# Fitting an antibody to a helical site on peroxiredoxin

How do you grip a surface where greasy and charged side chains lie side by side? Burying the first kind is favorable, but burying the second strips away water that a partner must replace. That is the problem at this largely helical site on a peroxiredoxin from Candidatus Thermoplasmatota.

Here is the target: MPEDPIPEDIRKEYEKTMQRAITKKIGTMTIIVMEDTYDKALMAFNLGVAGVEMGMNVSLFFTSRGVNILKKSYKPRRAHWGEAPIAWKESSIKHRGGIVLAELMYQARDMGAHFYACYTSMLSMGVKESMLLDNIKVIRMAEFLGLMLESEIQLVIS

And here is our starting antibody Fv: VH: QVQLVQSGAEVKKPGASVKVSCKASGYTSDWDVIHWVRQAPGQGLEWMGWIWPAWDAANYAQKVQGRVTMTADTSTSTAYMDLRSLRSDDTAVYYCARPRQRDHSSVWGQGTTVTVSS VL: DIVMTQTPLSLSVTPGQPASISCKSSQSLLLPSGKNLLYWYLQKPGQPPQLLIYEASNRASGVPDRFSGSGSGTDFTLKISRVEAEDVGIYYCMQLRNVKLTFGQGTKVEIK

Co-folded model of the target and the binder:
Amino acid sequence: MPEDPIPEDIRKEYEKTMQRAITKKIGTMTIIVMEDTYDKALMAFNLGVAGVEMGMNVSLFFTSRGVNILKKSYKPRRAHWGEAPIAWKESSIKHRGGIVLAELMYQARDMGAHFYACYTSMLSMGVKESMLLDNIKVIRMAEFLGLMLESEIQLVIS
Amino acid sequence: QVQLVQSGAEVKKPGASVKVSCKASGYTSDWDVIHWVRQAPGQGLEWMGWIWPAWDAANYAQKVQGRVTMTADTSTSTAYMDLRSLRSDDTAVYYCARPRQRDHSSVWGQGTTVTVSS
Amino acid sequence: DIVMTQTPLSLSVTPGQPASISCKSSQSLLLPSGKNLLYWYLQKPGQPPQLLIYEASNRASGVPDRFSGSGSGTDFTLKISRVEAEDVGIYYCMQLRNVKLTFGQGTKVEIK
Repeated sequence: MPEDPIPEDIRKEYEKTMQRAITKKIGTMTIIVMEDTYDKALMAFNLGVAGVEMGMNVSLFFTSRGVNILKKSYKPRRAHWGEAPIAWKESSIKHRGGIVLAELMYQARDMGAHFYACYTSMLSMGVKESMLLDNIKVIRMAEFLGLMLESEIQLVIS
Repeated sequence: QVQLVQSGAEVKKPGASVKVSCKASGYTSDWDVIHWVRQAPGQGLEWMGWIWPAWDAANYAQKVQGRVTMTADTSTSTAYMDLRSLRSDDTAVYYCARPRQRDHSSVWGQGTTVTVSS
Repeated sequence: DIVMTQTPLSLSVTPGQPASISCKSSQSLLLPSGKNLLYWYLQKPGQPPQLLIYEASNRASGVPDRFSGSGSGTDFTLKISRVEAEDVGIYYCMQLRNVKLTFGQGTKVEIK
């Protein structure tokens, strides 16, 4: 199997982007996360890890249903091995997906990504700050837009 | 200062189970991941897995997959490692650890000796 | 899985003489940011491991300056400029990519 099936023109553009990132001392990536499904959280944290690995200042803003990702109760433990053979019968991907998601989130945080929760979304959903993981800053969209104005990479996952 | 204090030594027979506890004292965070590492007599360090207590998510090393369960009680700041179907080659010192923290420190428990003998 | 290979596995050193330990990883530990996710530990007899070097080359707090780490990518070295009696123990390199710990086999350092 080819290790890199990417077309040559895309490979060249990726290499140019990597070179620019390497020559910058500081860059900013901002990500708005609007959904709490596995695939959206996985994308957010994959991008977050990639950004911090490049040495960028990464900020993720969880709004709308995305706020649920930051809850203590939002956990991949439904895919935990201690949950009977359900994972074996239904899907081993759920167990691995939960483990992968936790690893990516932890890596992004450990490497310096900043996690923000949307104040307005928390109010409308009845989410209290005490329900969130530690050290999550609660801010408004306008404050995050200020960060985005100064960022080189601006992403919305919806 | 964070300290990890583990439960006392255990002597078990083959086929039994052992549950080792690891209590964190001092400041803790929801972002703290606890690793379990064991060391057989005269041998090197062997990673067994990790648990993230806040999400009750755990990942296990392949060698012990199916025989180990890692859990946590966040109300008591205590992590647990339950190893089942013990064999003589499970004789080791078992450590819980936060091997690297954001402030570049490392915290290890004092170790729990588990001896499996007939 | 990333395999970590240490050499030598045992080292007997006259007090005051230098020591050097090599660690090779089966995959690069270098991030695009320039960080290497490679760590050195010392386990003294009867004690849990203690961190000496983080991110390949940085001494942990309280570690004497006779300890130094170097290398990048797949090849790393720990040097002790003058071995003292308190440096006896087993030295491990460890990688921390993907939150899964992988240790080298260990290098036992003894005083002649």

Binder residues carry HC for heavy chain or LC for light chain, numbered sequentially along each. Every structure and outcome here is computed, not measured. We compare each variant with the best design so far, the baseline.

## 1. HC position 30

We begin with D to Y at HC position 30. The aspartate forms a salt bridge with target K72, rests against L133 and D134, and hydrogen-bonds with D134 despite their like charges.

So, this variant versus the baseline: it is predicted to bind far more weakly. No reliable pose emerges, but a bulky, neutral ring plausibly disrupts that polar network.

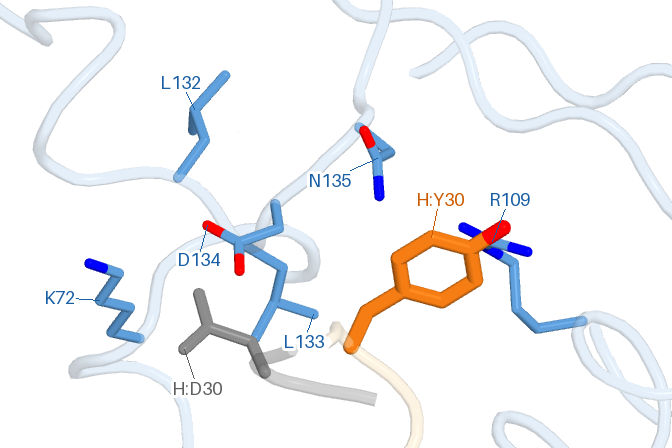
D to Y at HC position 30, overlaid on the earlier pose, with the old side chain gray, the new one orange, and target residues including K72 and D134 blue. Only one of the repeated predictions is pictured each time, with dashes for its possible hydrogen bonds; the discussion ignores those that don't recur across predictions.

## 2. HC positions 52 and 55

Next come W to P at HC position 52 and W to S at HC position 55. Both tryptophans lie against target A102 and M105, and HC W55 also reaches Y74, L101 and L133.

As for this pair, the predicted hold is far looser. The complex cannot be placed with confidence. Losing so much nonpolar surface is a likely cause, though proline might also distort the loop.

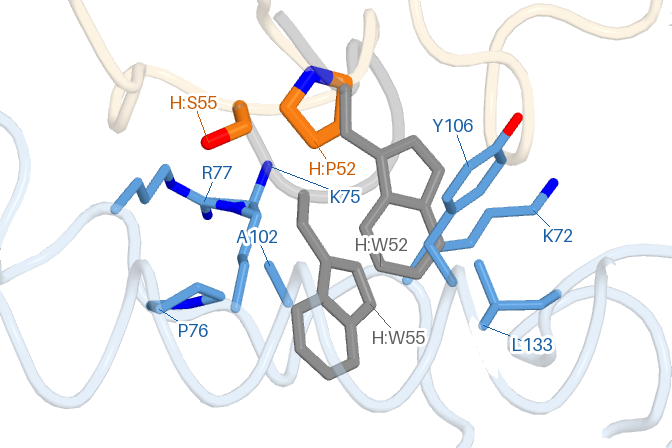
W to P at HC position 52 and W to S at HC position 55, overlaid on the earlier pose near target A102, Y106 and L133.

## 3. LC position 98

Now take N to D at LC position 98, where the asparagine only grazes target E103 and Q107.

The expected effect is that binding gets weaker. The aspartate finds no lasting contact, although HC D32 gains a salt bridge with target R109. Perhaps a negative charge is unwelcome near target E103.

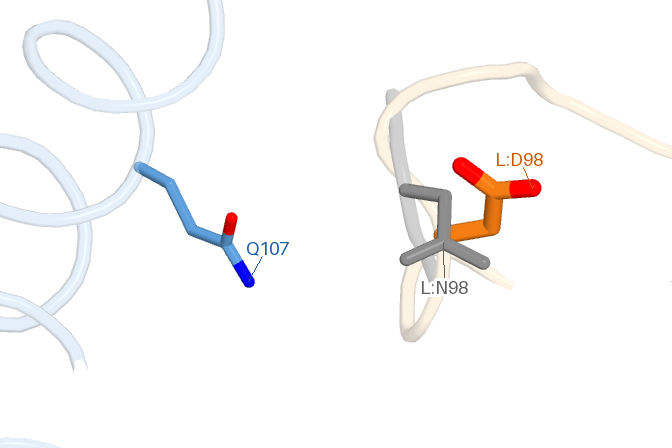
N to D at LC position 98, beside target Q107.

## 4. HC position 31 and LC position 98

Here we pair W to F at HC position 31 with N to Y at LC position 98, that same peripheral asparagine. The tryptophan nestles among target M105, R109, F115 and L133 and hydrogen-bonds to the D134 backbone.

In this variant, predicted recognition is far poorer, and there is no trustworthy pose to inspect. Phenylalanine is smaller and lacks the indole NH, which could explain it, but the LC replacement may contribute.

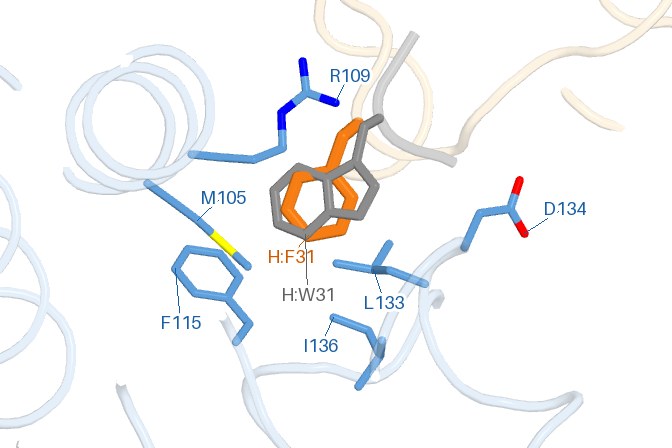
W to F at HC position 31, among target M105, R109, F115 and D134.

## 5. HC positions 50 and 100

Consider W to Y at HC position 50 with R to S at HC position 100. The tryptophan leans on target E103, and the arginine forms a salt bridge with target D110.

Set against the baseline, this variant is predicted to bind tighter, and we carry both replacements forward. HC Y50 hydrogen-bonds to target E103, while HC S100 only brushes D110. New hydrogen bonds link the HC Q101 backbone to target D110 and HC R102 to the target R109 backbone, though LC R97 loses its salt bridge with target E53. A smaller residue may let the loop settle closer, but neither replacement is tested alone.

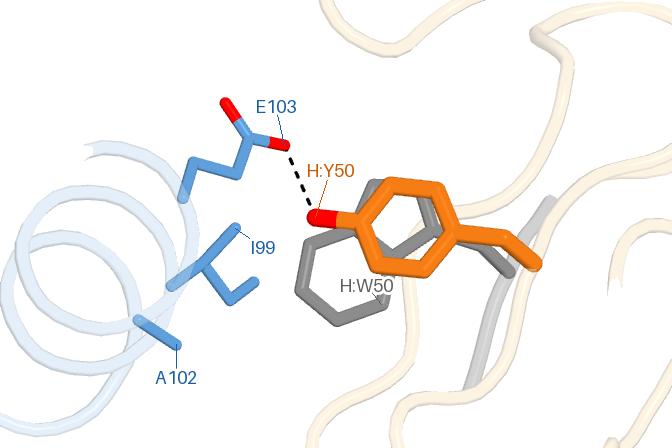
W to Y at HC position 50, near target I99, A102 and E103.

## 6. HC position 99

In the same loop, we have P to I at HC position 99. The proline makes only glancing contact with target Y106.

With this replacement, the modelled antibody binds more tightly, and it becomes the baseline. The HC I99 backbone hydrogen-bonds to target Y106, and HC S100 gains a hydrogen bond to target D110. Proline restricts the backbone and has no amide hydrogen, so removing it probably frees the loop to make these bonds.

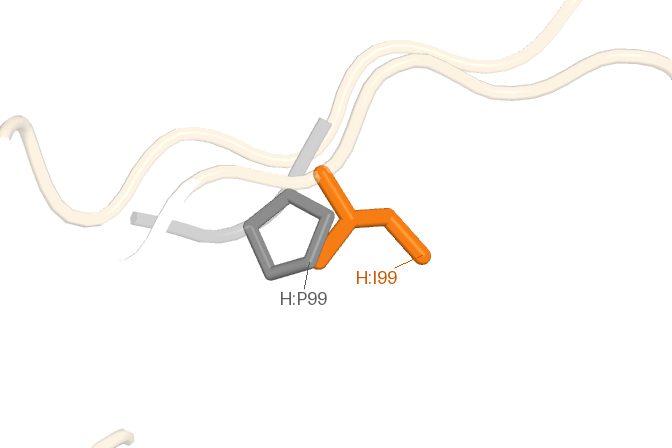
P to I at HC position 99, with no target residue near enough to draw.

## 7. HC positions 99 and 102

Now combine I to F at HC position 99 with R to D at HC position 102. The isoleucine has that bond to target Y106. The arginine lies against target D110 and the like-charged R109, and its backbone hydrogen-bonds to D110.

The computed effect is much weaker binding. The pose shifts, HC F99 has no stable contact, and HC D102 merely skims target R109 and N135. HC S100 and Q101 lose their hydrogen bonds to target D110, while HC A54 gains bonds to target S73. Aspartate might seem to suit target R109, but neighboring D110 may repel it, or the phenyl ring may crowd the loop.

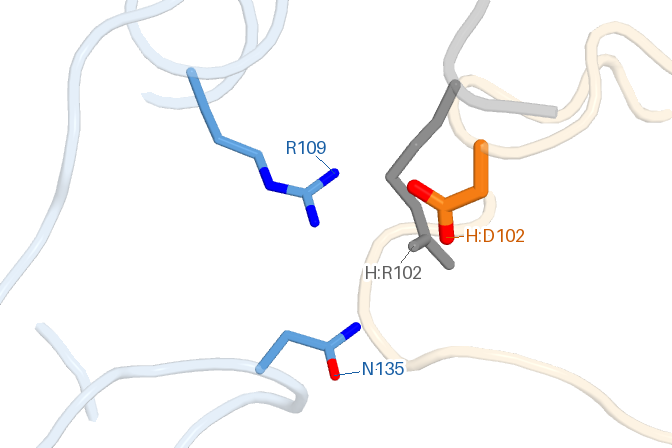
R to D at HC position 102, near target R109 and N135, with the old binder overlaid on the new pose.

## 8. LC positions 31 and 98

We turn to L to H at LC position 31 and N to F at LC position 98. The leucine rests on target E53, and the asparagine just reaches target Q107.

Here, modelled recognition is much poorer. LC H31 meets target M111 instead, and LC F98 has no consistent partner. HC S100, Q101 and R102 lose hydrogen bonds to target D110, though HC Q101 makes a different one. The light chain may therefore influence how the heavy chain sits.

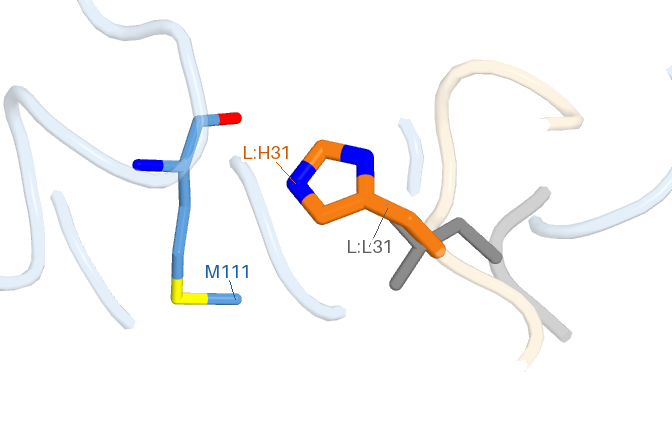
L to H at LC position 31, beside target M111, with the old binder overlaid on the new pose.

## 9. HC positions 52 and 55

This time it is W to V at HC position 52 and W to Y at HC position 55. Together, the baseline tryptophans cover target Y74, L101, A102, M105 and Y106.

So, compared with the baseline, we get weaker predicted binding. HC V52 hardly reaches target A102, and HC Y55 retains only A102 and M105. As in variant 2, smaller side chains seem to leave this nonpolar patch poorly covered.

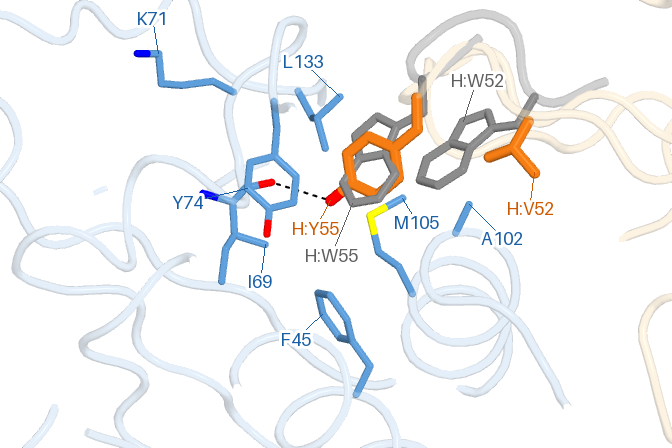
W to V at HC position 52 and W to Y at HC position 55, near target Y74, A102 and M105.

## 10. HC position 50 and LC position 99

Take Y to W at HC position 50 with V to L at LC position 99. Both old residues touch target E103, and the tyrosine hydrogen-bonds to it.

As for this combination, the predicted grip is tighter, and both replacements join the baseline. HC W50 spans target I99 and E103, and LC L99 lies against target Y106 and Q107. Broader packing apparently outweighs the hydrogen bonds to target E103 lost from HC Y50 and HC N59.

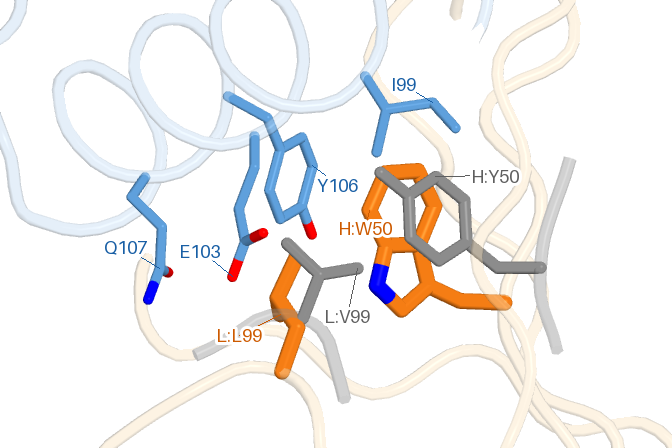
Y to W at HC position 50 and V to L at LC position 99, with target I99, E103, Y106 and Q107.

## 11. HC position 58

Next is A to I at HC position 58, where alanine lightly brushes target I99.

The expected effect is binding neither appreciably stronger nor weaker, so the baseline stays. Isoleucine makes the same faint contact, and HC D30 regains its salt bridge with target K72. This position is probably too peripheral for added bulk to matter.

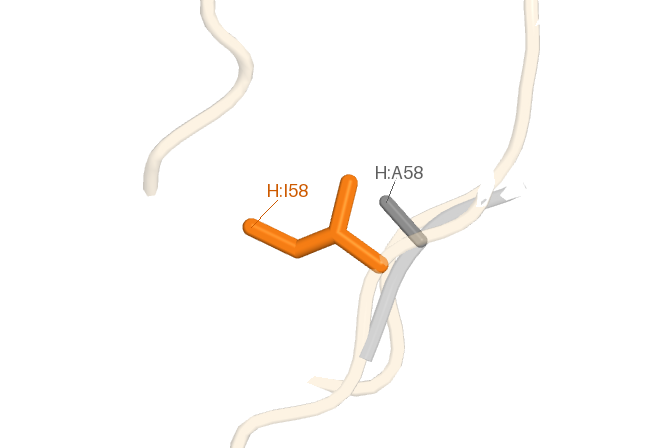
A to I at HC position 58, with no target residue within drawing range.

## 12. HC position 27 and LC position 99

Now we have Y to R at HC position 27 and L to V at LC position 99. The tyrosine grazes target N135, while the leucine contacts target Y106 and Q107.

In this variant, predicted recognition is essentially intact, and we keep the baseline. HC R27 makes no persistent contact, and LC V99 retains the leucine's partners. That hints, without proving it, that tryptophan mattered more than leucine in variant 10.

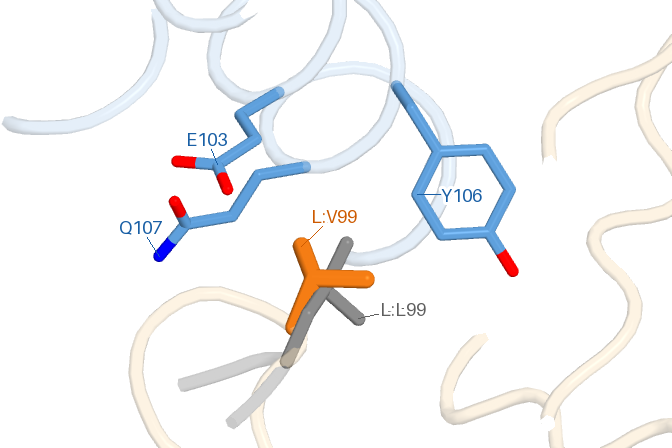
L to V at LC position 99, beside target E103, Y106 and Q107.

## 13. HC position 29 and LC position 31

Consider S to R at HC position 29 with L to K at LC position 31. The serine skims target D134 and N135, and the leucine sits against target E53.

Against the baseline, this variant is computed to bind more weakly. Both new residues keep the old contacts without forming salt bridges, and HC R102 loses a backbone hydrogen bond to target D110. The added charges may pay for shedding water and get little back.

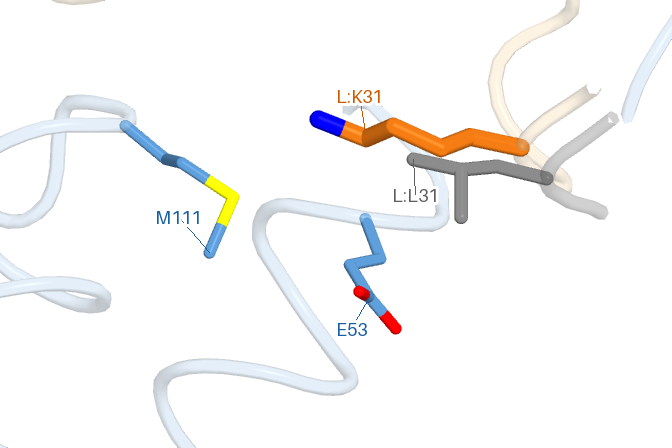
L to K at LC position 31, near target E53 and M111.

## 14. HC positions 31 and 99

Here the replacements are W to Y at HC position 31 and I to K at HC position 99. The tryptophan contacts target M105, Y106, R109, F115, L133 and D134, hydrogen-bonding to the D134 backbone. In this baseline, the isoleucine only grazes target Y106.

With this pair, the modelled hold is looser. HC Y31 keeps only its packing against target R109 and D134, while HC K99 remains marginal. HC R102 and LC L99 also lose contacts. As in variant 4, a smaller ring seems unable to stand in for the indole, though lysine may share the blame.

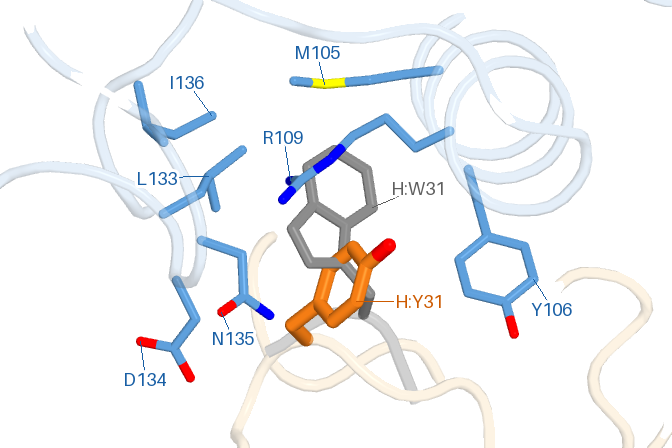
W to Y at HC position 31, among target M105, Y106, R109, L133 and D134.

## What this target wants

The best design overall is variant 10: VH: QVQLVQSGAEVKKPGASVKVSCKASGYTSDWDVIHWVRQAPGQGLEWMGWIWPAWDAANYAQKVQGRVTMTADTSTSTAYMDLRSLRSDDTAVYYCARISQRDHSSVWGQGTTVTVSS VL: DIVMTQTPLSLSVTPGQPASISCKSSQSLLLPSGKNLLYWYLQKPGQPPQLLIYEASNRASGVPDRFSGSGSGTDFTLKISRVEAEDVGIYYCMQLRNLKLTFGQGTKVEIK

It carries P to I at HC position 99, R to S at HC position 100 and V to L at LC position 99. Its interface is confidently modelled, and its predicted binding is far stronger than the start's.

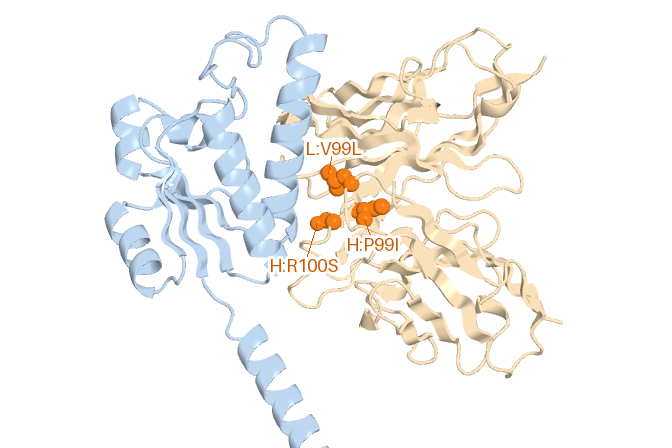
The final complex, with the target pale blue, the binder pale orange, and side chains that differ from the start as orange spheres.

The predictions favor tryptophans at HC positions 31, 52 and 55, covering the nonpolar surface around target M105, and more tentatively at HC position 50. At the polar edges, they favor HC D30 beside target D134, and a loop of HC I99, S100, Q101 and R102 that holds target D110 largely through backbone hydrogen bonds. On the light chain, they favor aliphatic side chains: leucine at LC position 31, and leucine or valine at LC position 99.

They argue against proline at HC position 99, tyrosine at HC position 30 and aspartate at LC position 98. On the evidence of paired replacements, they also discourage shrinking the central tryptophans, or adding a charge merely because an opposite one lies nearby.